The target's only cysteine lies on a helix, among the nonpolar and acidic side chains that make up much of the binding site. The target is a fungal N-terminal domain-containing protein from Aspergillus, possibly a single domain of it, and the binder is a 121-residue nanobody. All structures and binding outcomes here are computed predictions, and none has been measured in an experiment.

Target sequence: MTEEPFDYNELLMQISVNLTNALNTFGASSPQYQSILSILKDCLATIEKDKERNRHNLDPDMLSIAMEFLEIGK

Starting nanobody: QVQLQESGGGVVGPGGSLRLACAFSGRVSSILTSAWFRQTPGEERDFVAAIPPFSTGGSYGDFVEGRFTITRDNAKNTVNLQMNFLKPEDTADYYCAASRFVPFDGEYDYWGQGTQVTVSS

Co-folded model of the target and the binder:
Amino acid sequence: MTEEPFDYNELLMQISVNLTNALNTFGASSPQYQSILSILKDCLATIEKDKERNRHNLDPDMLSIAMEFLEIGK
Amino acid sequence: QVQLQESGGGVVGPGGSLRLACAFSGRVSSILTSAWFRQTPGEERDFVAAIPPFSTGGSYGDFVEGRFTITRDNAKNTVNLQMNFLKPEDTADYYCAASRFVPFDGEYDYWGQGTQVTVSS
């Protein structure tokens, strides 16, 4: 049995939950929101580096939600 | 759910090195932060190191003084702690921890059973 492949959709969903909670609790300019946004940026950069292996499995809705959080934090 | 299993503990002399590993199983893709803590009997846990996913850099407790390095291997679903220049005061049970949330309160969701590191003189 092979180990499960890493699921970037699950990770992006979990990051989005963290960002929603931090946005509602601390606001978009808070260190808390910005630190989670940094995790999101690192995740997206990794996906981009592996795009032929990873992007074929990304849910477009998850990616669209991630991009909205980036805009909020600008 | 996520299960954590530590390995790599043992007995070394002062100045020696050990490499601890923590293997994740279950819903591993939801883990945002991984960490190592240590504890001696009768004392509170001490923060050793933490690393977010895909980061090449971790954060460390003050007592580490550049001697330990935390890394995460996403292909193997492991978090490793390289421990160099070990001192007798590093003797402790070392625990892996992980969280689905950035732990602003220092609390982690999942814990391993621990692995003993003994630095004998």

Nanobody residues are numbered sequentially, not by an antibody scheme. In the starting model, CDR1 lies along the target from F6 to N18, CDR2 meets the surface around the cysteine, C43, and CDR3 reaches Q14, N18, Q32 and I36. Each mutant is built on and compared with the template, the best design up to that point.

The first mutant carries R27D in CDR1, where the arginine forms a salt bridge with target E10. Relative to the template, the mutation is predicted to weaken the association greatly. The mutant has no reliable pose. Aspartate would replace an attraction to E10 with a like charge, which probably accounts for the loss.

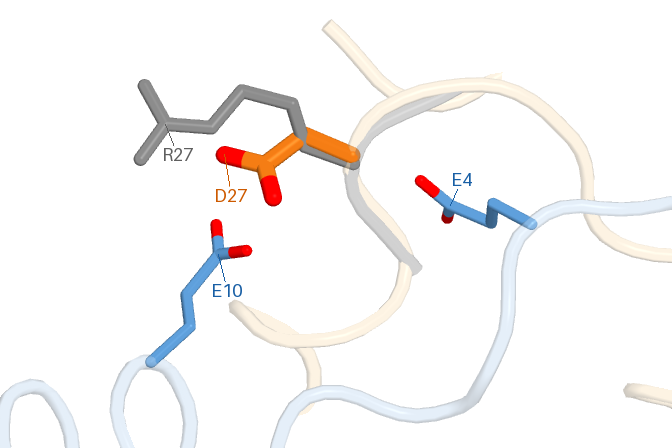
R27D is laid onto the template's pose near target E4 and E10, with the old side chain in gray, the new one in orange and target residues in blue. Only one of the repeated predictions is pictured each time, with dashes for its possible hydrogen bonds; the description keeps to bonds found in a majority of the models.

R100E reverses a charge in CDR3, at a residue that rests against target Q14 and hydrogen bonds through its backbone to Q14 and N18. According to the model, binding is essentially unaffected. Glutamate keeps all these contacts, and binder F101 picks up target V17. Backbone bonds need no particular side chain, which may explain the tolerance. The template keeps R100.

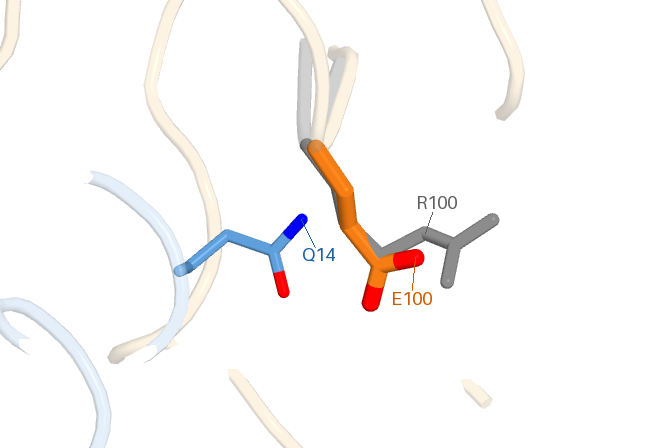
R100E is shown beside target Q14.

G26H and S30H enter CDR1 together. G26 has no steady contact with the target, whereas S30 lies against E10 and Q14. With this pair, predicted affinity falls sharply, and the model cannot place the binder with confidence. Histidine may crowd the helix at position 30 or restrict the loop where glycine stood, but the two effects cannot be separated.

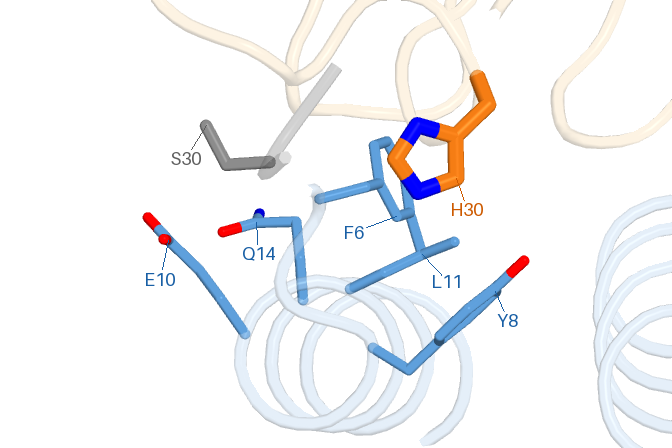
S30H is overlaid on the template's pose, near target E10, L11 and Q14.

F54H alters a CDR2 residue that touches target F6, Y8, L11, D42, C43 and T46. Carrying it, the binder is expected to attach less firmly. No dependable pose emerges. The more polar imidazole ring is probably a poor partner for this largely hydrophobic patch.

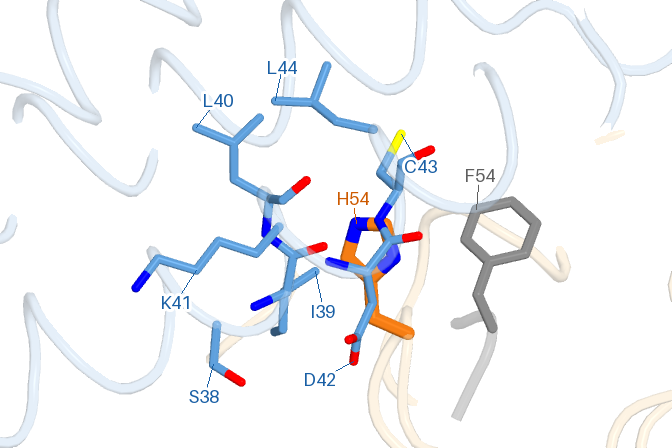
F54H is overlaid on the template's pose, beside target I39, D42 and C43.

S30T adds a methyl group to the serine that contacts target E10 and Q14. The predicted outcome is a gain of affinity. Threonine keeps the contact with E10 but not with Q14, so the contacts do not explain the gain, although a branched side chain might steady the loop. This mutant becomes the template.

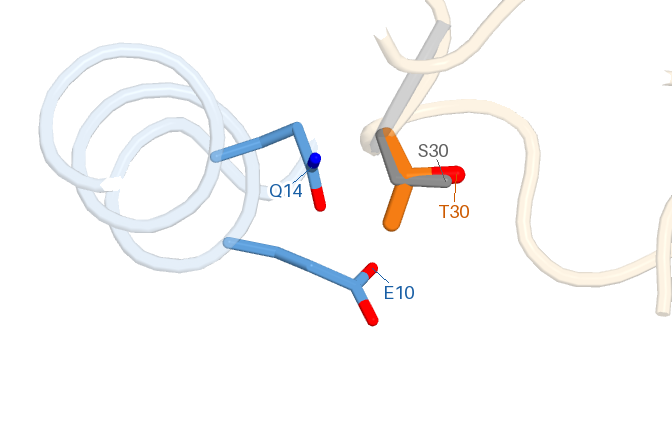
S30T is shown with target E10 and Q14.

The next mutant combines S29V and L32V in CDR1. S29 touches target F6, D7 and E10 and hydrogen bonds to the D7 backbone, while L32 sits against Q14, I15 and N18. The pair is predicted to leave the association far weaker than the template's, and the pose is unresolved. Valine lacks the hydroxyl of serine and the reach of leucine, and either deficit could be responsible.

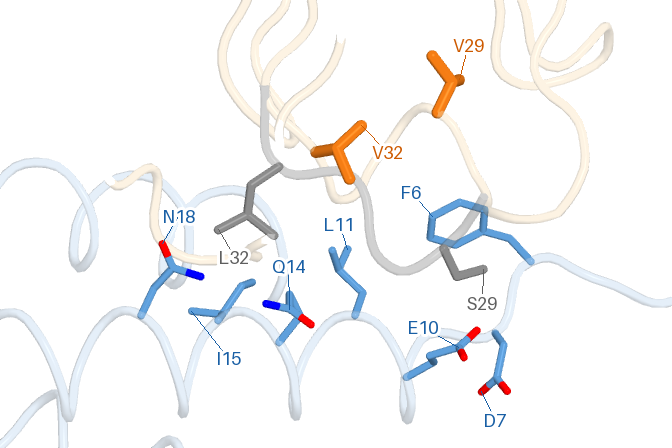
S29V and L32V are laid onto the template's pose, along target D7, E10, Q14, I15 and N18.

F54G removes the binder side chain that now contacts target F6, Y8, L11, C43 and T46. The model indicates a large decrease in binding and offers no trustworthy pose. Glycine presumably leaves the hydrophobic patch uncovered and may also loosen CDR2.

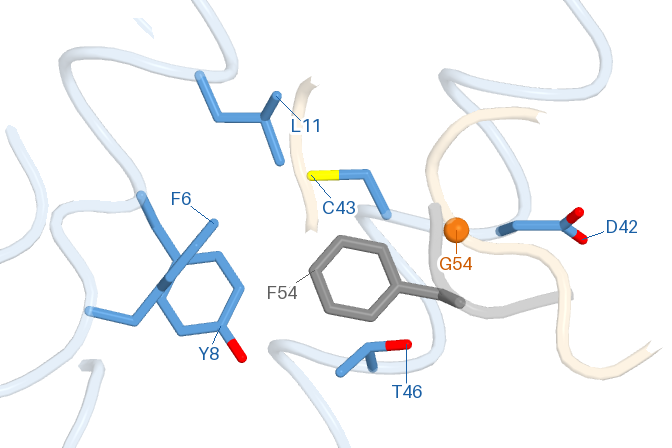
F54G is superposed on the template's pose, facing target F6, Y8, L11, C43 and T46.

R27Y puts a neutral aromatic residue in place of the arginine paired with target E10. Affinity will probably decrease. Tyrosine makes no stable contact, although binder T30 now reaches target Q14. The predicted loss is smaller than with aspartate, as expected if removing the salt bridge carries one cost and adding a like charge carries another.

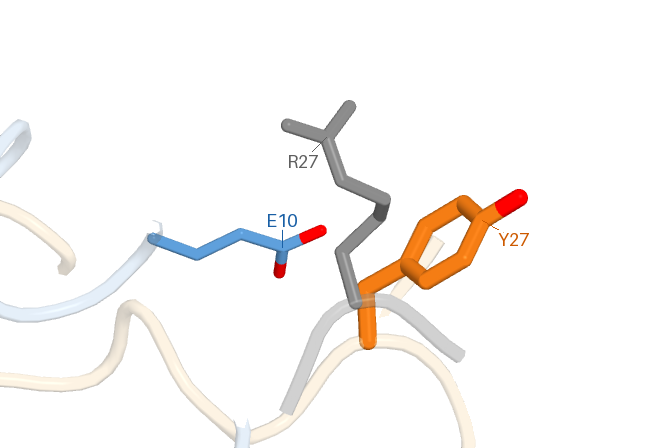
R27Y is shown near target E10.

F54L exchanges the ring lying against target F6, Y8, L11, C43 and T46 for an aliphatic side chain. With it, the binder is predicted to attach more firmly. Leucine keeps all of these partners and adds a backbone hydrogen bond to T46. Binder P53 gains target L11 and C43, and binder F101 gains V17. A smaller residue that is still hydrophobic may let CDR2 settle closer. F54L joins S30T in the template.

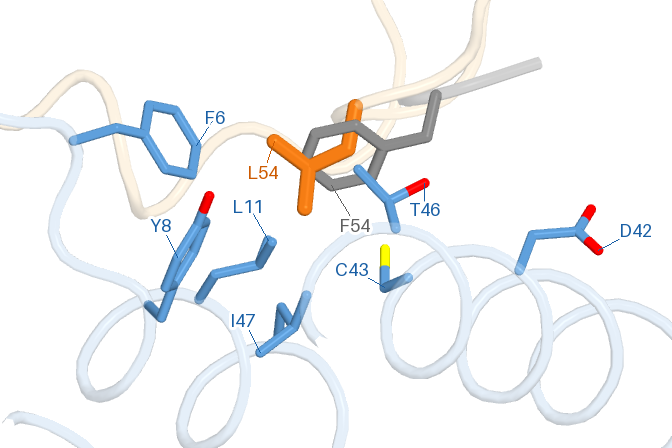
F54L is shown among target F6, Y8, L11, C43 and T46.

P52Y and P53V replace adjacent prolines in CDR2. P52 only grazes target I39, while P53 contacts L11, I39 and C43. The prediction for the pair is no appreciable change in affinity. Y52 rests on I39, and V53 touches F6 and L11. Target F6 also gains binder N74, but both F6 and Y8 lose binder L54. These exchanges may offset one another, and the template is unchanged.

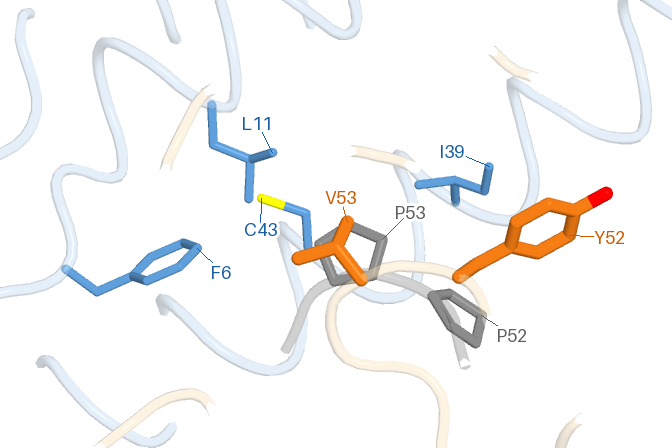
P52Y and P53V are shown with target F6, L11, I39 and C43.

P53V is next paired with E107D in CDR3. P53 again starts against target L11, I39 and C43, and E107 has no persistent target contact. Relative to the template, the pair strengthens the predicted association. V53 contacts F6 and L11, while D107 stays clear of the target. Binder S29 loses F6, and binder L54 loses Y8 and L11. Valine may suit this nonpolar surface, but neither mutation is tested alone and the contacts give no clear explanation. Both pass into the template.

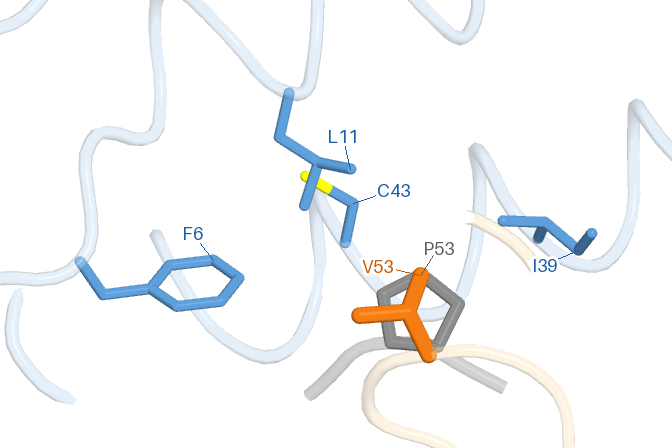
P53V is shown with target F6, L11, I39 and C43.

G26S in CDR1 and S55E in CDR2 change residues that only brush the target, at E4 and D42 respectively. In the model, binding decreases greatly. S26 has no steady contact, and E55 lies against D42, bringing like charges together. Binder S29 loses target E10, while binder F101 gains N18. Repulsion from D42 is a plausible cause, but the loss of glycine may also contribute.

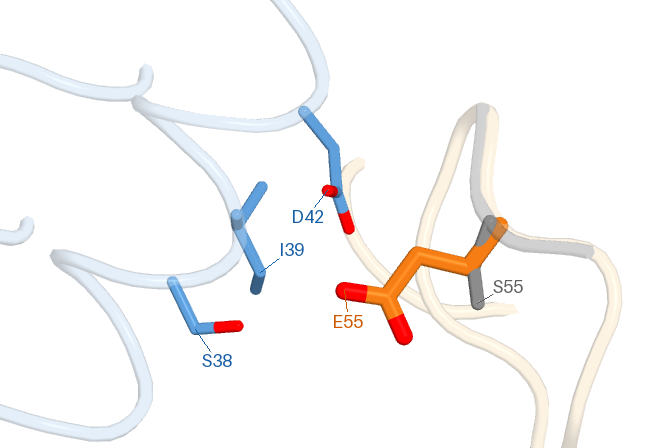
S55E is shown near target S38, I39 and D42.

Another mutant joins G26S with L54I. Binder G26 skims target E4, and L54 now contacts C43 and T46. Affinity will probably drop steeply, and no pose is well supported. Isoleucine branches closer to the backbone than leucine and may fit poorly. However, every mutant that replaces G26 fares much worse in the predictions, so the shared mutation could equally be the cause.

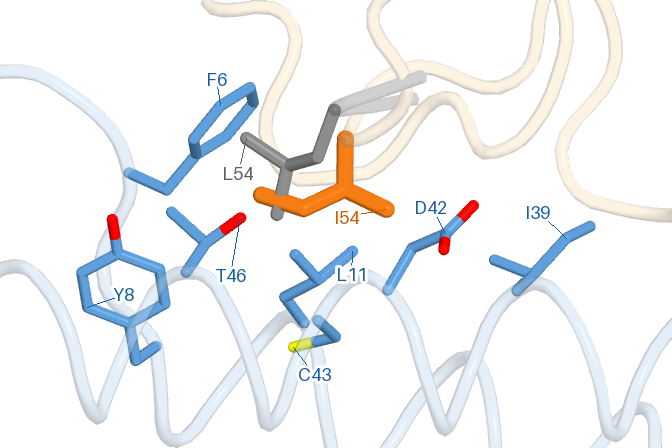
L54I is shown near target F6, L11, C43 and T46.

P52Y is then tested alone, in a template that has V53 and whose P52 touches target I39. The binder is expected to attach less firmly. Tyrosine still contacts I39 and binder F101 gains target N18, so lost contacts do not account for the result. Proline may help hold the loop's shape. A cost at this position could have masked a benefit from P53V when the two were combined.

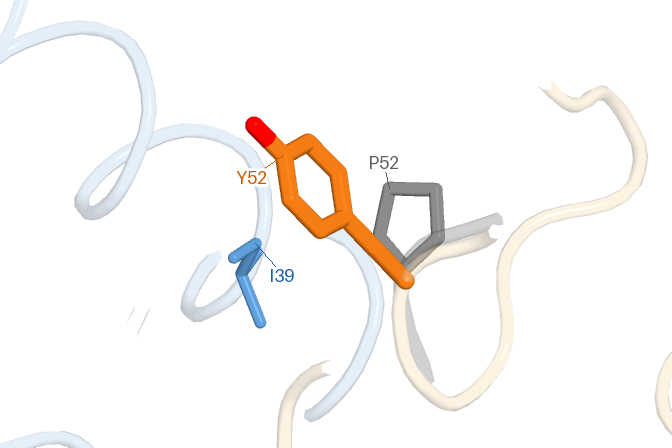
P52Y is shown beside target I39.

L54K introduces a positive charge where binder leucine meets target C43 and T46. The predicted outcome is a large loss of affinity, with no reliable placement of the binder. Although target D42 is nearby, the cost of burying a charge among nonpolar residues probably outweighs any attraction to it.

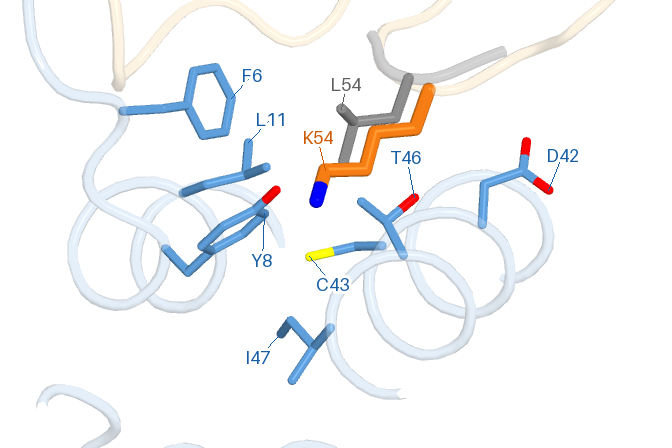
L54K is laid onto the template's pose, among target F6, L11, D42, C43 and T46.

L54Y returns an aromatic ring to the binder position that contacts target C43 and T46. Compared with the template, the predicted association is weaker. Tyrosine spans F6, Y8, L11, D42, C43 and T46, and binder S29 and F101 gain F6 and N18 respectively. Binder V53, however, loses both F6 and L11. The larger, more polar side chain appears to displace its neighbor, and its wider reach does not compensate.

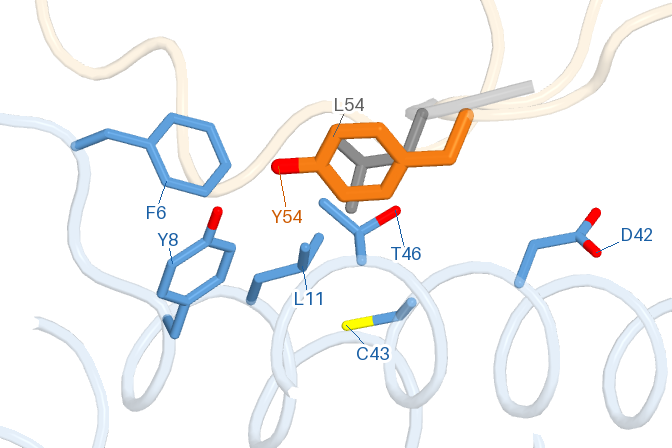
L54Y is shown among target F6, Y8, L11, D42, C43 and T46.

The best design overall carries S30T, P53V, F54L and E107D. It is predicted to bind far better than the starting nanobody, and its modelled interface is moderately confident.

Final nanobody: QVQLQESGGGVVGPGGSLRLACAFSGRVSTILTSAWFRQTPGEERDFVAAIPVLSTGGSYGDFVEGRFTITRDNAKNTVNLQMNFLKPEDTADYYCAASRFVPFDGDYDYWGQGTQVTVSS

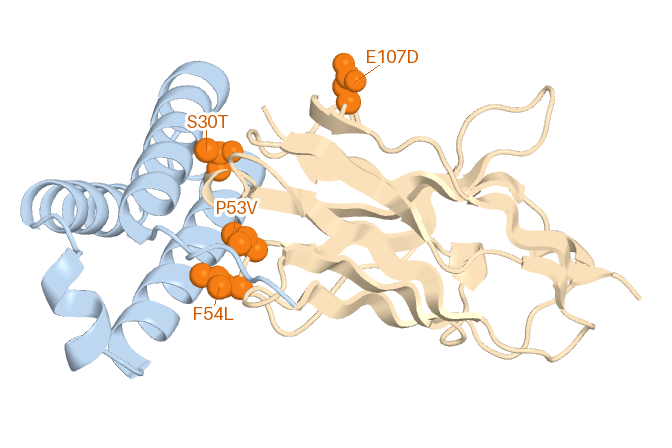
The whole final complex is shown with the target in pale blue, the binder in pale orange and the side chains that differ from the start as orange spheres.

Against this target, the predictions favor a positive side chain at binder position 27, paired with target E10, and threonine over serine at position 30. In CDR2 they favor proline over tyrosine at 52, against I39, and a medium-sized hydrophobic residue at 54, where leucine covers C43 and T46. Valine at 53 contacts F6 and L11, though its benefit is not separated from that of D107.

The rest of the modelled interface comes from binder S29, which hydrogen bonds to the target D7 backbone, L32, which lies against Q14, I15 and N18, and CDR3. There the backbones of R100 and V102 hydrogen bond to N18, and position 100 accepts either charge. The nonpolar side chains of F101, V102 and F104 cover target V17, Q32 and I36, but no mutant tests them.

The predictions disfavor an acidic or neutral aromatic residue at binder position 27, and glycine, histidine, lysine or tyrosine at 54. On the weaker evidence of paired mutations, they also argue against replacing G26, placing histidine at 30, putting valine at both 29 and 32, using isoleucine at 54, and setting an acidic residue at 55 beside target D42.